Substitutions in an antibody Fv against a Parcubacteria HMA domain-containing protein

Target, the HMA domain-containing protein from the Parcubacteria group: MFTPINIILDKKKENPNFRIFNIQKKCIECEKIIFQELGIDKVKVLNIKNNIITVSCQNKTILNEIQLRKKTILNKIKTNKGYNIKNIKTV

Starting Fv, with heavy (H:) and light (L:) chains each numbered sequentially: VH: EVQLVQSGAEVKKPGESLKISCKGSGYDFSKSFMGWVRQMPGEGLEWLGIIDAPDSETKYSPSFQGQVTISVDKSINTAYLHWSSLKASDTAMYFCARGLLERGEYYRYSLTLDPWGQGTLVTVSS VL: EIQMTQSPSTLSASVGDRVTITCRASQSVYNELAWYQQKPGKAPKLLIYKNSNLQSGVPSRFSASGSGTEFTLTISGLQPDDFATYYCQQDYVGILAFGQGTKVEIK

Folding the sequences together gives this model.
Amino acid sequence: MFTPINIILDKKKENPNFRIFNIQKKCIECEKIIFQELGIDKVKVLNIKNNIITVSCQNKTILNEIQLRKKTILNKIKTNKGYNIKNIKTV
Amino acid sequence: EVQLVQSGAEVKKPGESLKISCKGSGYDFSKSFMGWVRQMPGEGLEWLGIIDAPDSETKYSPSFQGQVTISVDKSINTAYLHWSSLKASDTAMYFCARGLLERGEYYRYSLTLDPWGQGTLVTVSS
Amino acid sequence: EIQMTQSPSTLSASVGDRVTITCRASQSVYNELAWYQQKPGKAPKLLIYKNSNLQSGVPSRFSASGSGTEFTLTISGLQPDDFATYYCQQDYVGILAFGQGTKVEIK
Repeated sequence: MFTPINIILDKKKENPNFRIFNIQKKCIECEKIIFQELGIDKVKVLNIKNNIITVSCQNKTILNEIQLRKKTILNKIKTNKGYNIKNIKTV
Repeated sequence: EVQLVQSGAEVKKPGESLKISCKGSGYDFSKSFMGWVRQMPGEGLEWLGIIDAPDSETKYSPSFQGQVTISVDKSINTAYLHWSSLKASDTAMYFCARGLLERGEYYRYSLTLDPWGQGTLVTVSS
Repeated sequence: EIQMTQSPSTLSASVGDRVTITCRASQSVYNELAWYQQKPGKAPKLLIYKNSNLQSGVPSRFSASGSGTEFTLTISGLQPDDFATYYCQQDYVGILAFGQGTKVEIK
């Protein structure tokens, strides 16, 4: 089994803090809400930055459906979790 | 090189207080988490909590919230696990372990415990 | 919130055997999984990180794979030094969860 040195060194790049736990929690919660709205468990919320969530899915038709339902999804996120997400980016 | 050395075994009575220690060396203490893990006799591993050494922020297992206190003294690279009032059910082996966070893809990560201290046996009996 | 269930709880094997330990998460995990080895009276030792990467100094007879809810640790060609208890570990938002352990015993 080969483990490149740069992969080993990458585990030391990040100074630990609890901020990443909170960001991850929000991503997972948004992911669950999108699943509840679409009924499809294939969408990943990759990031929350500047109150914009970034989502991905292998099926681009699902990404288009997310954009069409964006207002409903953002309202559910606010209603259910209190997060004021401004927009959804698809990649 | 990287070592965590824990304080020695303790024999205590119910109701007594106790503070055990874990001293780190061979790494930058201010750039890691320190975690505490309990192992009751003959049982598996139970996570107690972690502390962010730079900021002294703690995150406890829900099962142990309010039962123990985790703290650090950065000036001597030492983490502590503290009970204000011990119970017989606190009898166990207690390990400290350095928490390492490694960023994965996007906001995924790996949080692992390496290395571990040698353990501190705490016995609480009448 | 993520519970990790290992199977089997105990496994009897002979030197030279191939053994497989399974770790099952109660829901699809977001983060990467680790494996630990613990011998009686000793602290656990990290074996595997990031689902499948061997920690430095770990023999190549150890391997791991999996994603989602199912993860395995495999020891190919079991050695006397490998009789120990093995734990999987995951975290969810800074809350760590261990499997209950799998004890590998000599047959």

All structures and effects on binding here are computed predictions, not measurements.

1. L:S52G/L:Y92R is predicted to diminish binding relative to the starting design, our first reference. L:Tyr92 rests against target Ile28, while L:Ser52 has no lasting contact. The mutant cannot be placed reliably, so its contacts are unknown. A charged arginine may be a poor partner for isoleucine, but glycine could also loosen CDR-L2.

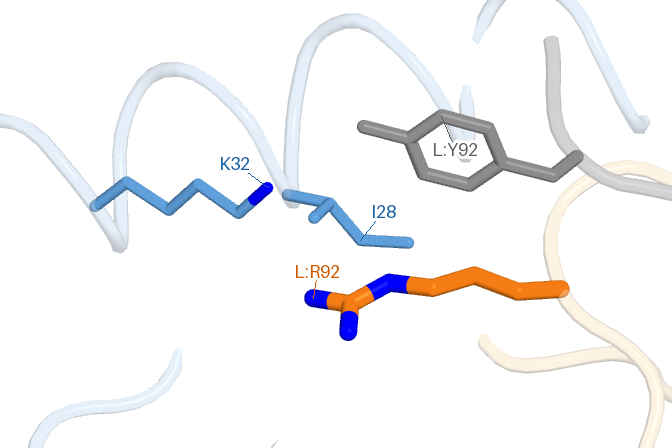
L:Y92R near target Ile28 and Lys32, with the old side chain gray, the new one orange and target residues blue. Only one of the repeated predictions is pictured each time, with dashes for its possible hydrogen bonds; the text follows the consensus of the predictions, so the two can differ.

2. H:D55H/H:Y106G is predicted to boost binding. H:Asp55 has no stable partner, whereas histidine grazes target Pro16. Removing the H:Tyr106 ring gives up most of its contact with target Leu46, but H:Glu105 now lies against that leucine, and H:Leu111 loses its packing on target Phe21. Glycine may let CDR-H3 settle more comfortably, though either substitution could be responsible. This mutant becomes the reference.

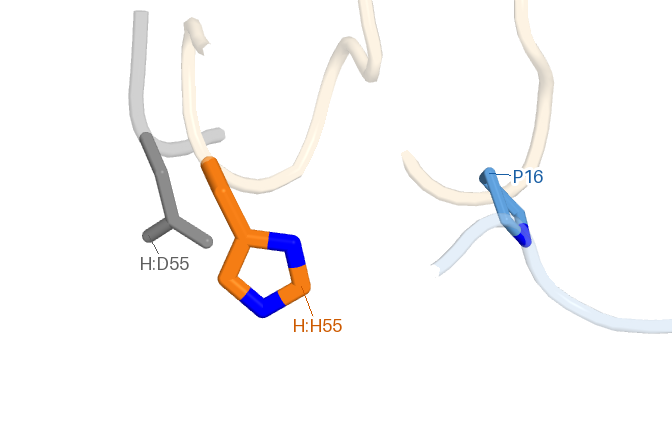
H:D55H beside target Pro16.

3. H:D52S/H:K59R/H:Y109F is predicted to be tolerated, with no clear gain. H:Ser52 keeps the aspartate's contact with target Phe18 and adds a hydrogen bond to the target Pro16 backbone. H:Arg59 leans on Phe18 as lysine does. H:Phe109 retains the packing on target Ile20 and the backbone hydrogen bond to target Gln24, neither of which needs the tyrosine hydroxyl. The reference stays.

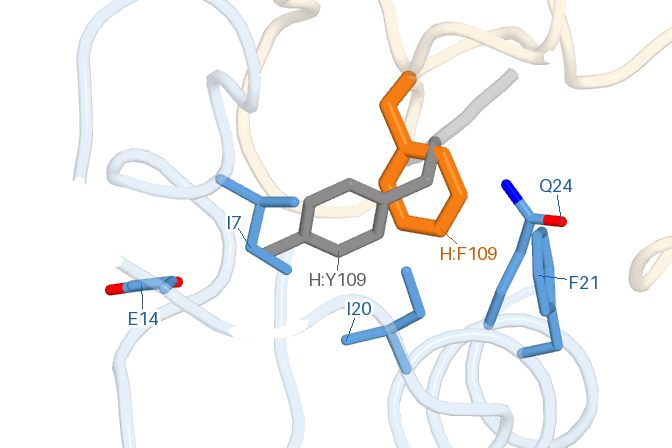
H:Y109F among target Glu14, Ile20, Phe21 and Gln24.

4. With H:D52S/H:Y109F alone, predicted binding is again essentially unchanged. The serine still bonds to the target Pro16 backbone, though it no longer packs on Phe18, and H:Phe109 adds contact with target Glu14. Comparison with mutant 3 suggests that lysine and arginine serve about equally at H:59 here. Neither substitution is adopted at this step.

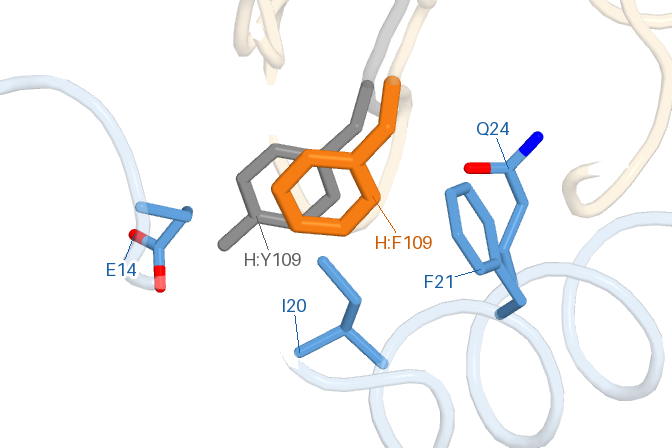
H:Y109F with target Glu14, Ile20, Phe21 and Gln24.

5. H:L100F/H:L101G/H:R103K is predicted to be severely damaging. Of these positions, only H:Leu101 holds a steady contact in the reference, against target Phe21. Glycine removes that hydrophobic side chain and makes the loop more flexible, which is a plausible cause. However, no dependable pose emerges, and the other substitutions may also disturb CDR-H3.

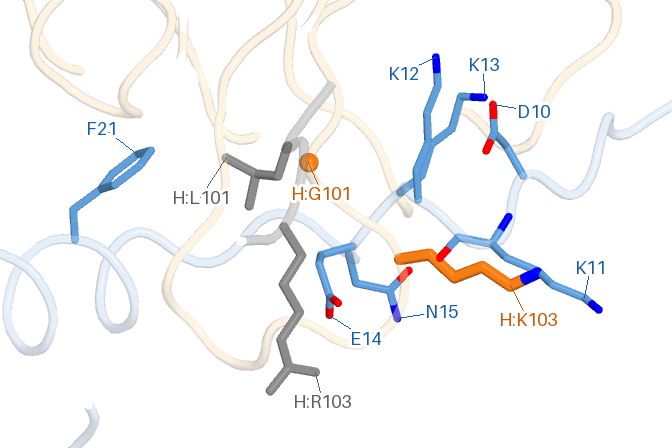
H:L101G/H:R103K laid onto the reference pose, near target Asp10 through Asn15 and Phe21.

6. For H:F33L/H:D52E/L:V93P, the prediction is diminished binding. H:Phe33 sits against target Phe18 and Phe21, and leucine holds neither. The longer H:Glu52 moves from Phe18 to target Asn17. L:Pro93 keeps the valine's contacts with target Phe21 and Gln24 but trades Lys25 for Ile28. Thinner coverage of the target's aromatic rings seems the likeliest cost.

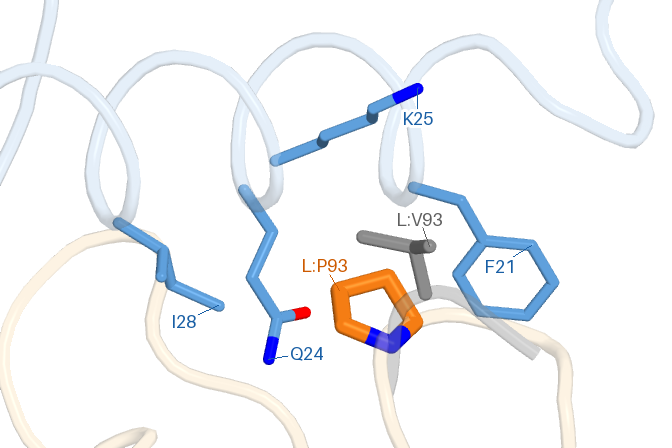
L:V93P with target Phe21, Gln24, Lys25 and Ile28, the old binder laid onto the new pose.

7. H:D52S/H:Y109F/L:E32G is predicted to be advantageous. The only difference from mutant 4 is L:E32G, so that substitution tips the balance in this background, although neither glutamate nor glycine has a steady target contact. The pose shifts: H:Phe109 now lies against target Ile20, Phe21 and Gln24, while H:Ser52 bonds to the Pro16 backbone and packs on Phe18. H:Glu57 gains a hydrogen bond to the target Phe18 backbone, and H:Tyr107 packs on Ile20 and forms a backbone hydrogen bond with Gln24. Removing the glutamate's bulk or charge probably allows this fit. All three substitutions enter the reference.

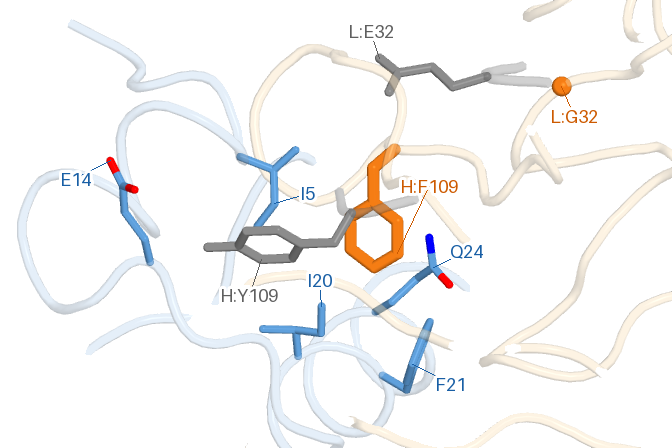
H:Y109F/L:E32G with target Ile20, Phe21 and Gln24.

8. A large loss of binding is predicted for H:S52R/L:G94N. Arginine gives up the serine's contacts with target Pro16 and Phe18 and bonds to target Asn17 instead. L:Asn94 packs on target Phe18 and Phe21, where glycine only brushes Phe21. As the pose moves, H:Phe33 and H:Pro54 lose Pro16, and H:Glu57 loses its bond to Phe18. The longer side chains may be crowding a closely fitted site.

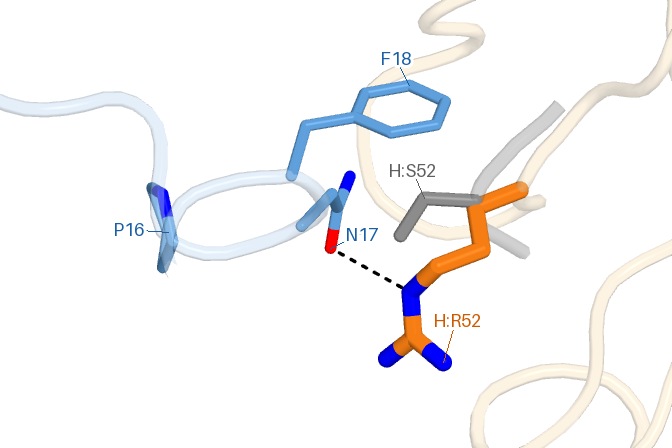
H:S52R beside target Pro16, Asn17 and Phe18.

9. H:S52N/H:H55D/H:G106Y is predicted to be damaging. Asparagine preserves the contacts of H:Ser52. H:His55, which in this reference bonds to the target Pro16 backbone and packs on Asn17, becomes an aspartate that only skims Asn17. H:Tyr106 restores packing on target Leu46, yet H:Phe33 loses target Phe21 and H:Glu57 loses its bond to Phe18. The cause is not isolated, but this partial reversal agrees with mutant 2.

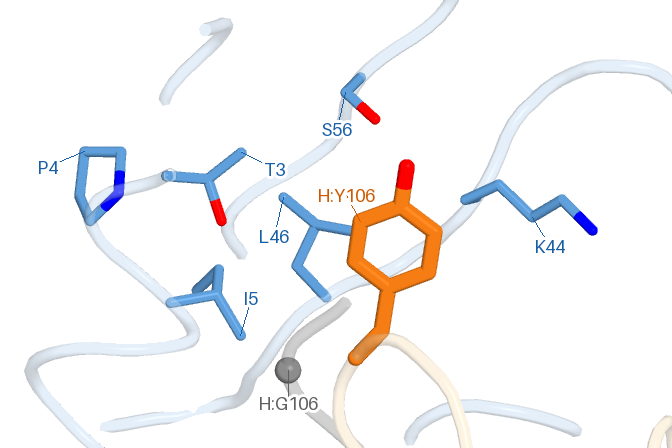
H:G106Y near target Ile5, Lys44 and Leu46.

10. H:T58I/H:R108Y/L:Y30R leaves predicted binding about where it is. H:Arg108 forms a salt bridge with target Glu31 and lies along target Lys44 and Leu46. Tyrosine keeps that packing and hydrogen-bonds to Glu31. Meanwhile, L:Arg30 takes up a salt bridge to Glu31 while retaining the tyrosine's contact with target Ile28 and its bond to the Val45 backbone. The positive charge has in effect changed chains, which may explain the even result. H:58 only grazes target Phe18 either way, and the reference is unchanged.

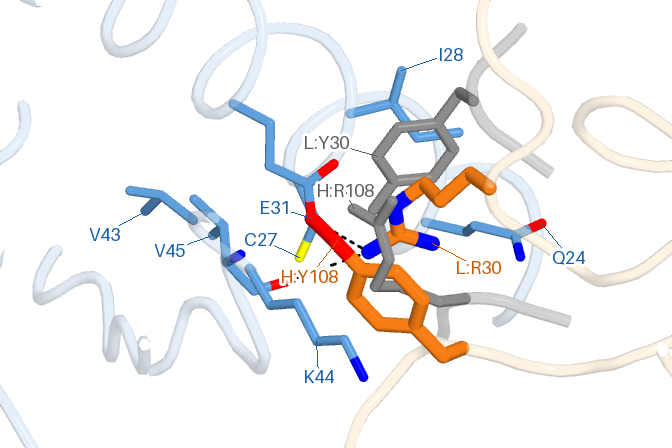
H:R108Y/L:Y30R around target Ile28, Glu31, Lys44 and Val45.

11. H:T58V/H:Y107G is predicted to diminish binding sharply. H:Tyr107 packs against target Ile20, Ile23 and Asn47 and makes backbone hydrogen bonds with Gln24 and Leu46. Glycine keeps only the bond to Leu46, and its neighbors H:Glu105 and H:Arg108 lose packing as the pose shifts. Since H:58 remains marginal to the interface, the missing ring, which spans target helix and strand, is the probable cause.

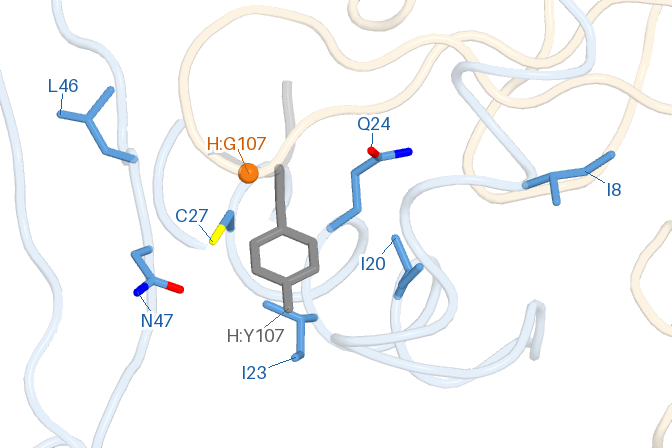
H:Y107G among target Ile20, Ile23, Gln24, Leu46 and Asn47.

12. Binding is predicted to drop with H:G104D/H:G106Y/L:N31F. H:104 has no steady contact before or after. L:Phe31 replaces the asparagine's hydrogen bond to target Gln24 with packing on Gln24 and Ile28. H:Tyr106 lies on target Lys44 and Leu46, while H:Glu105 loses both its salt bridge to Lys44 and its contact with Leu46. The tyrosine may be displacing its neighbor, and replacing two glycines could also restrict the loop.

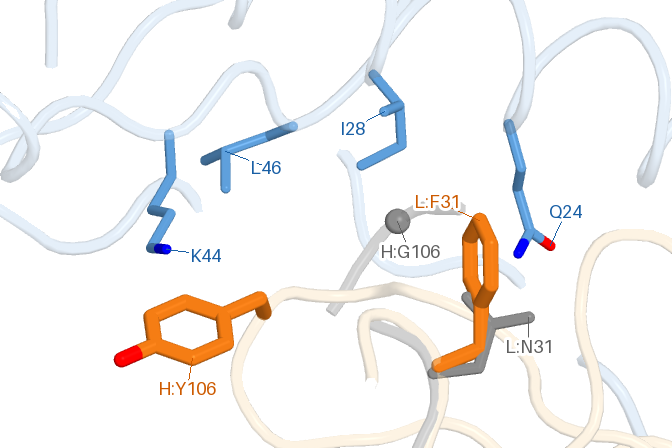
H:G106Y/L:N31F with target Gln24, Ile28, Lys44 and Leu46, the old binder laid onto the new pose.

13. H:G104R/H:L111K/L:Y30H is predicted to be damaging. H:Arg104 finds no lasting partner, and H:Lys111 presses on target Phe21, which leucine only brushes. L:His30 keeps target Ile28 and bonds to Glu31, but lacks the tyrosine's bond to the Val45 backbone, perhaps because it is shorter. In the shifted pose, CDR-H3 picks up target Lys12, Lys13 and Glu14, while H:Phe109 loses Phe21 and its bond to Gln24. The new contacts apparently do not make up for those lost.

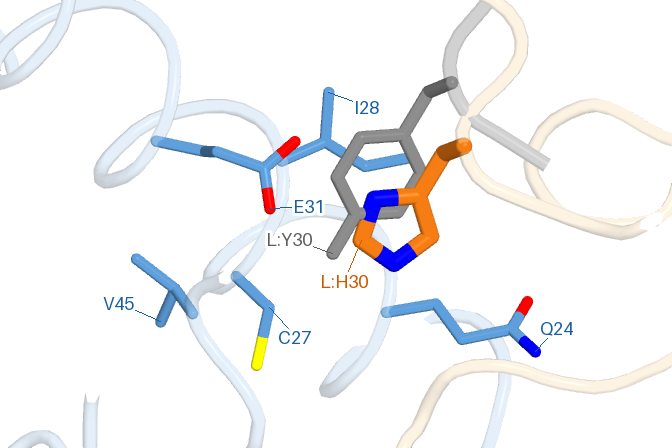
L:Y30H near target Ile28, Glu31 and Val45.

14. The prediction for H:I50T/H:T58W/L:G94R is diminished binding. H:Ile50 and H:Thr58 lightly touch target Phe18, and neither replacement stays in contact. L:Arg94 packs on target Phe21 more fully than glycine does, but the pose moves, taking H:Phe33 off target Pro16 and Phe18 and breaking the H:Ser52 bond to Pro16. As in mutant 8, added bulk at L:94 may be unsettling this site, though it is never tested alone.

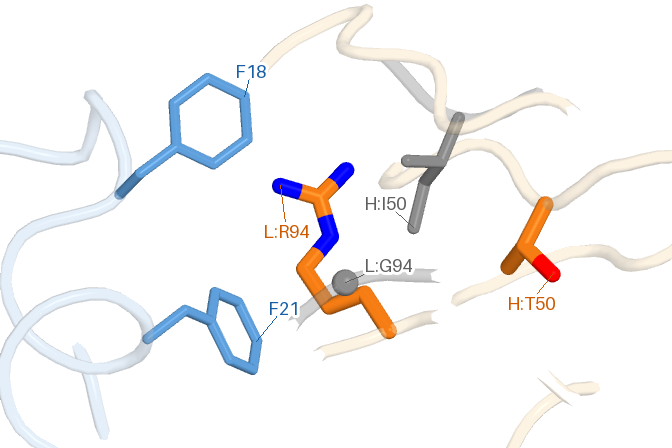
L:G94R/H:I50T beside target Phe18 and Phe21.

15. H:H55D/H:K59R/H:L100K is predicted to boost binding. The contacts at these positions do not explain why: H:Asp55 gives up the histidine's bond to target Pro16, H:Arg59 packs on target Phe18 just as lysine does, and H:100 still has no steady partner. Elsewhere, H:Ile50 settles on Phe18, L:Tyr30 packs on target Gln24 and L:Gln27 bonds to target Lys32, while H:Glu57 and L:Asn31 lose hydrogen bonds. Histidine at H:55 is evidently dispensable here, which points tentatively to H:106 in mutants 2 and 9. This mutant is the new reference.

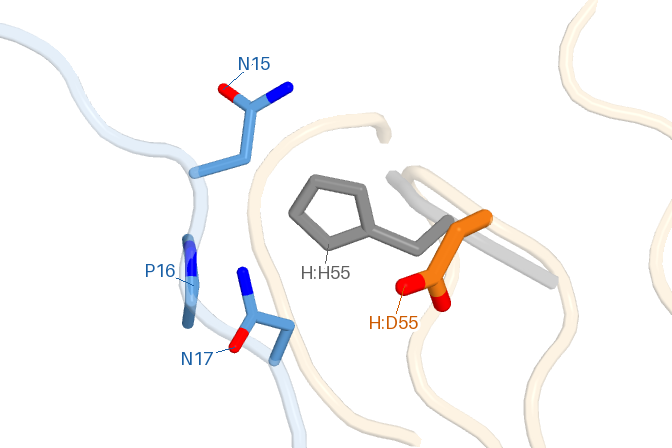
H:H55D near target Asn15, Pro16 and Asn17.

16. H:F33L/H:G106Y/H:R108Y is predicted to be highly damaging. H:Phe33 covers target Pro16, Asn17, Phe18 and Phe21, whereas leucine keeps only Phe18. H:Tyr106 packs on target Phe2 and Leu46, and H:Glu105 again loses its salt bridge to Lys44. H:Tyr108 moves to target Gln24, Ile28 and the Val45 backbone, giving up the Glu31 salt bridge. Unlike in mutant 10, there is no L:Arg30 to replace it. Any of these losses may contribute.

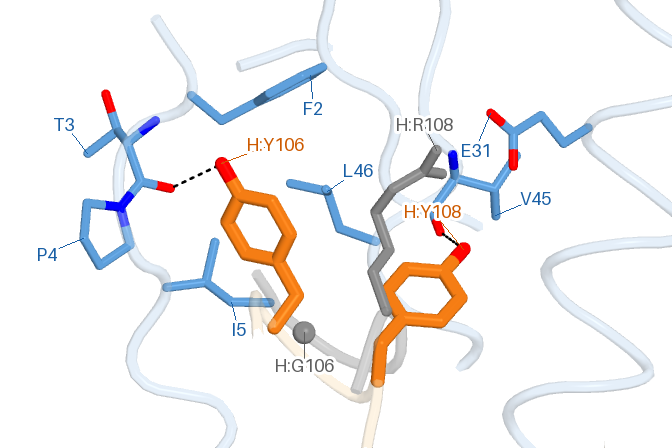
H:R108Y/H:G106Y with target Phe2, Glu31, Val45 and Leu46.

The best design is mutant 15, which carries H:D52S/H:K59R/H:L100K/H:Y106G/H:Y109F/L:E32G relative to the start. It is predicted to bind far better than the starting Fv, with moderate confidence in the modelled interface.

Its sequence: VH: EVQLVQSGAEVKKPGESLKISCKGSGYDFSKSFMGWVRQMPGEGLEWLGIISAPDSETRYSPSFQGQVTISVDKSINTAYLHWSSLKASDTAMYFCARGKLERGEGYRFSLTLDPWGQGTLVTVSS VL: EIQMTQSPSTLSASVGDRVTITCRASQSVYNGLAWYQQKPGKAPKLLIYKNSNLQSGVPSRFSASGSGTEFTLTISGLQPDDFATYYCQQDYVGILAFGQGTKVEIK

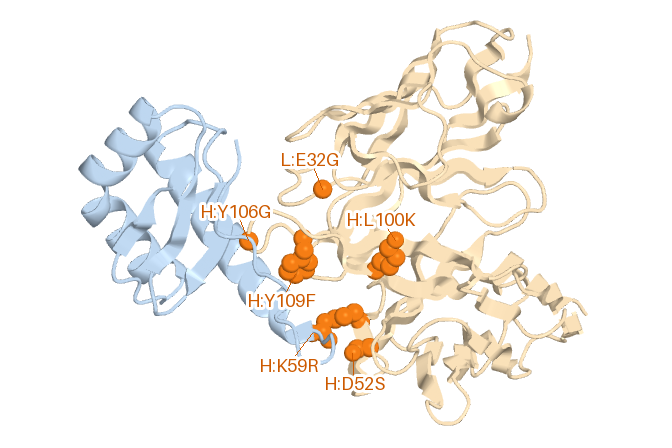
The final complex, with the target pale blue, the binder pale orange and side chains that differ from the start as orange spheres.

So what does this target want? The predictions favor aromatic and hydrophobic cover for its helical face. That means H:Phe33 over target Phe18 and Phe21, H:Leu101 and H:Phe109 against target Ile20, and H:Tyr107 spanning Ile20, Ile23 and Asn47. On the light chain, L:Tyr30 and L:Tyr92 cover target Ile28. They also favor a small hydrogen-bonding residue at H:52 for the target Pro16 backbone, an arginine for target Glu31 (at H:108, or alternatively L:30), and H:Glu105 opposite target Lys44.

Room seems to matter too, with glycine favored at L:32 and probably at H:104, H:106 and L:94. The changes to avoid are shrinking H:Phe33, H:Leu101 or H:Tyr107, putting a long side chain at H:52, and adding bulk at those glycines. Most of this rests on mutants with several substitutions, so the advice for any single position is an inference.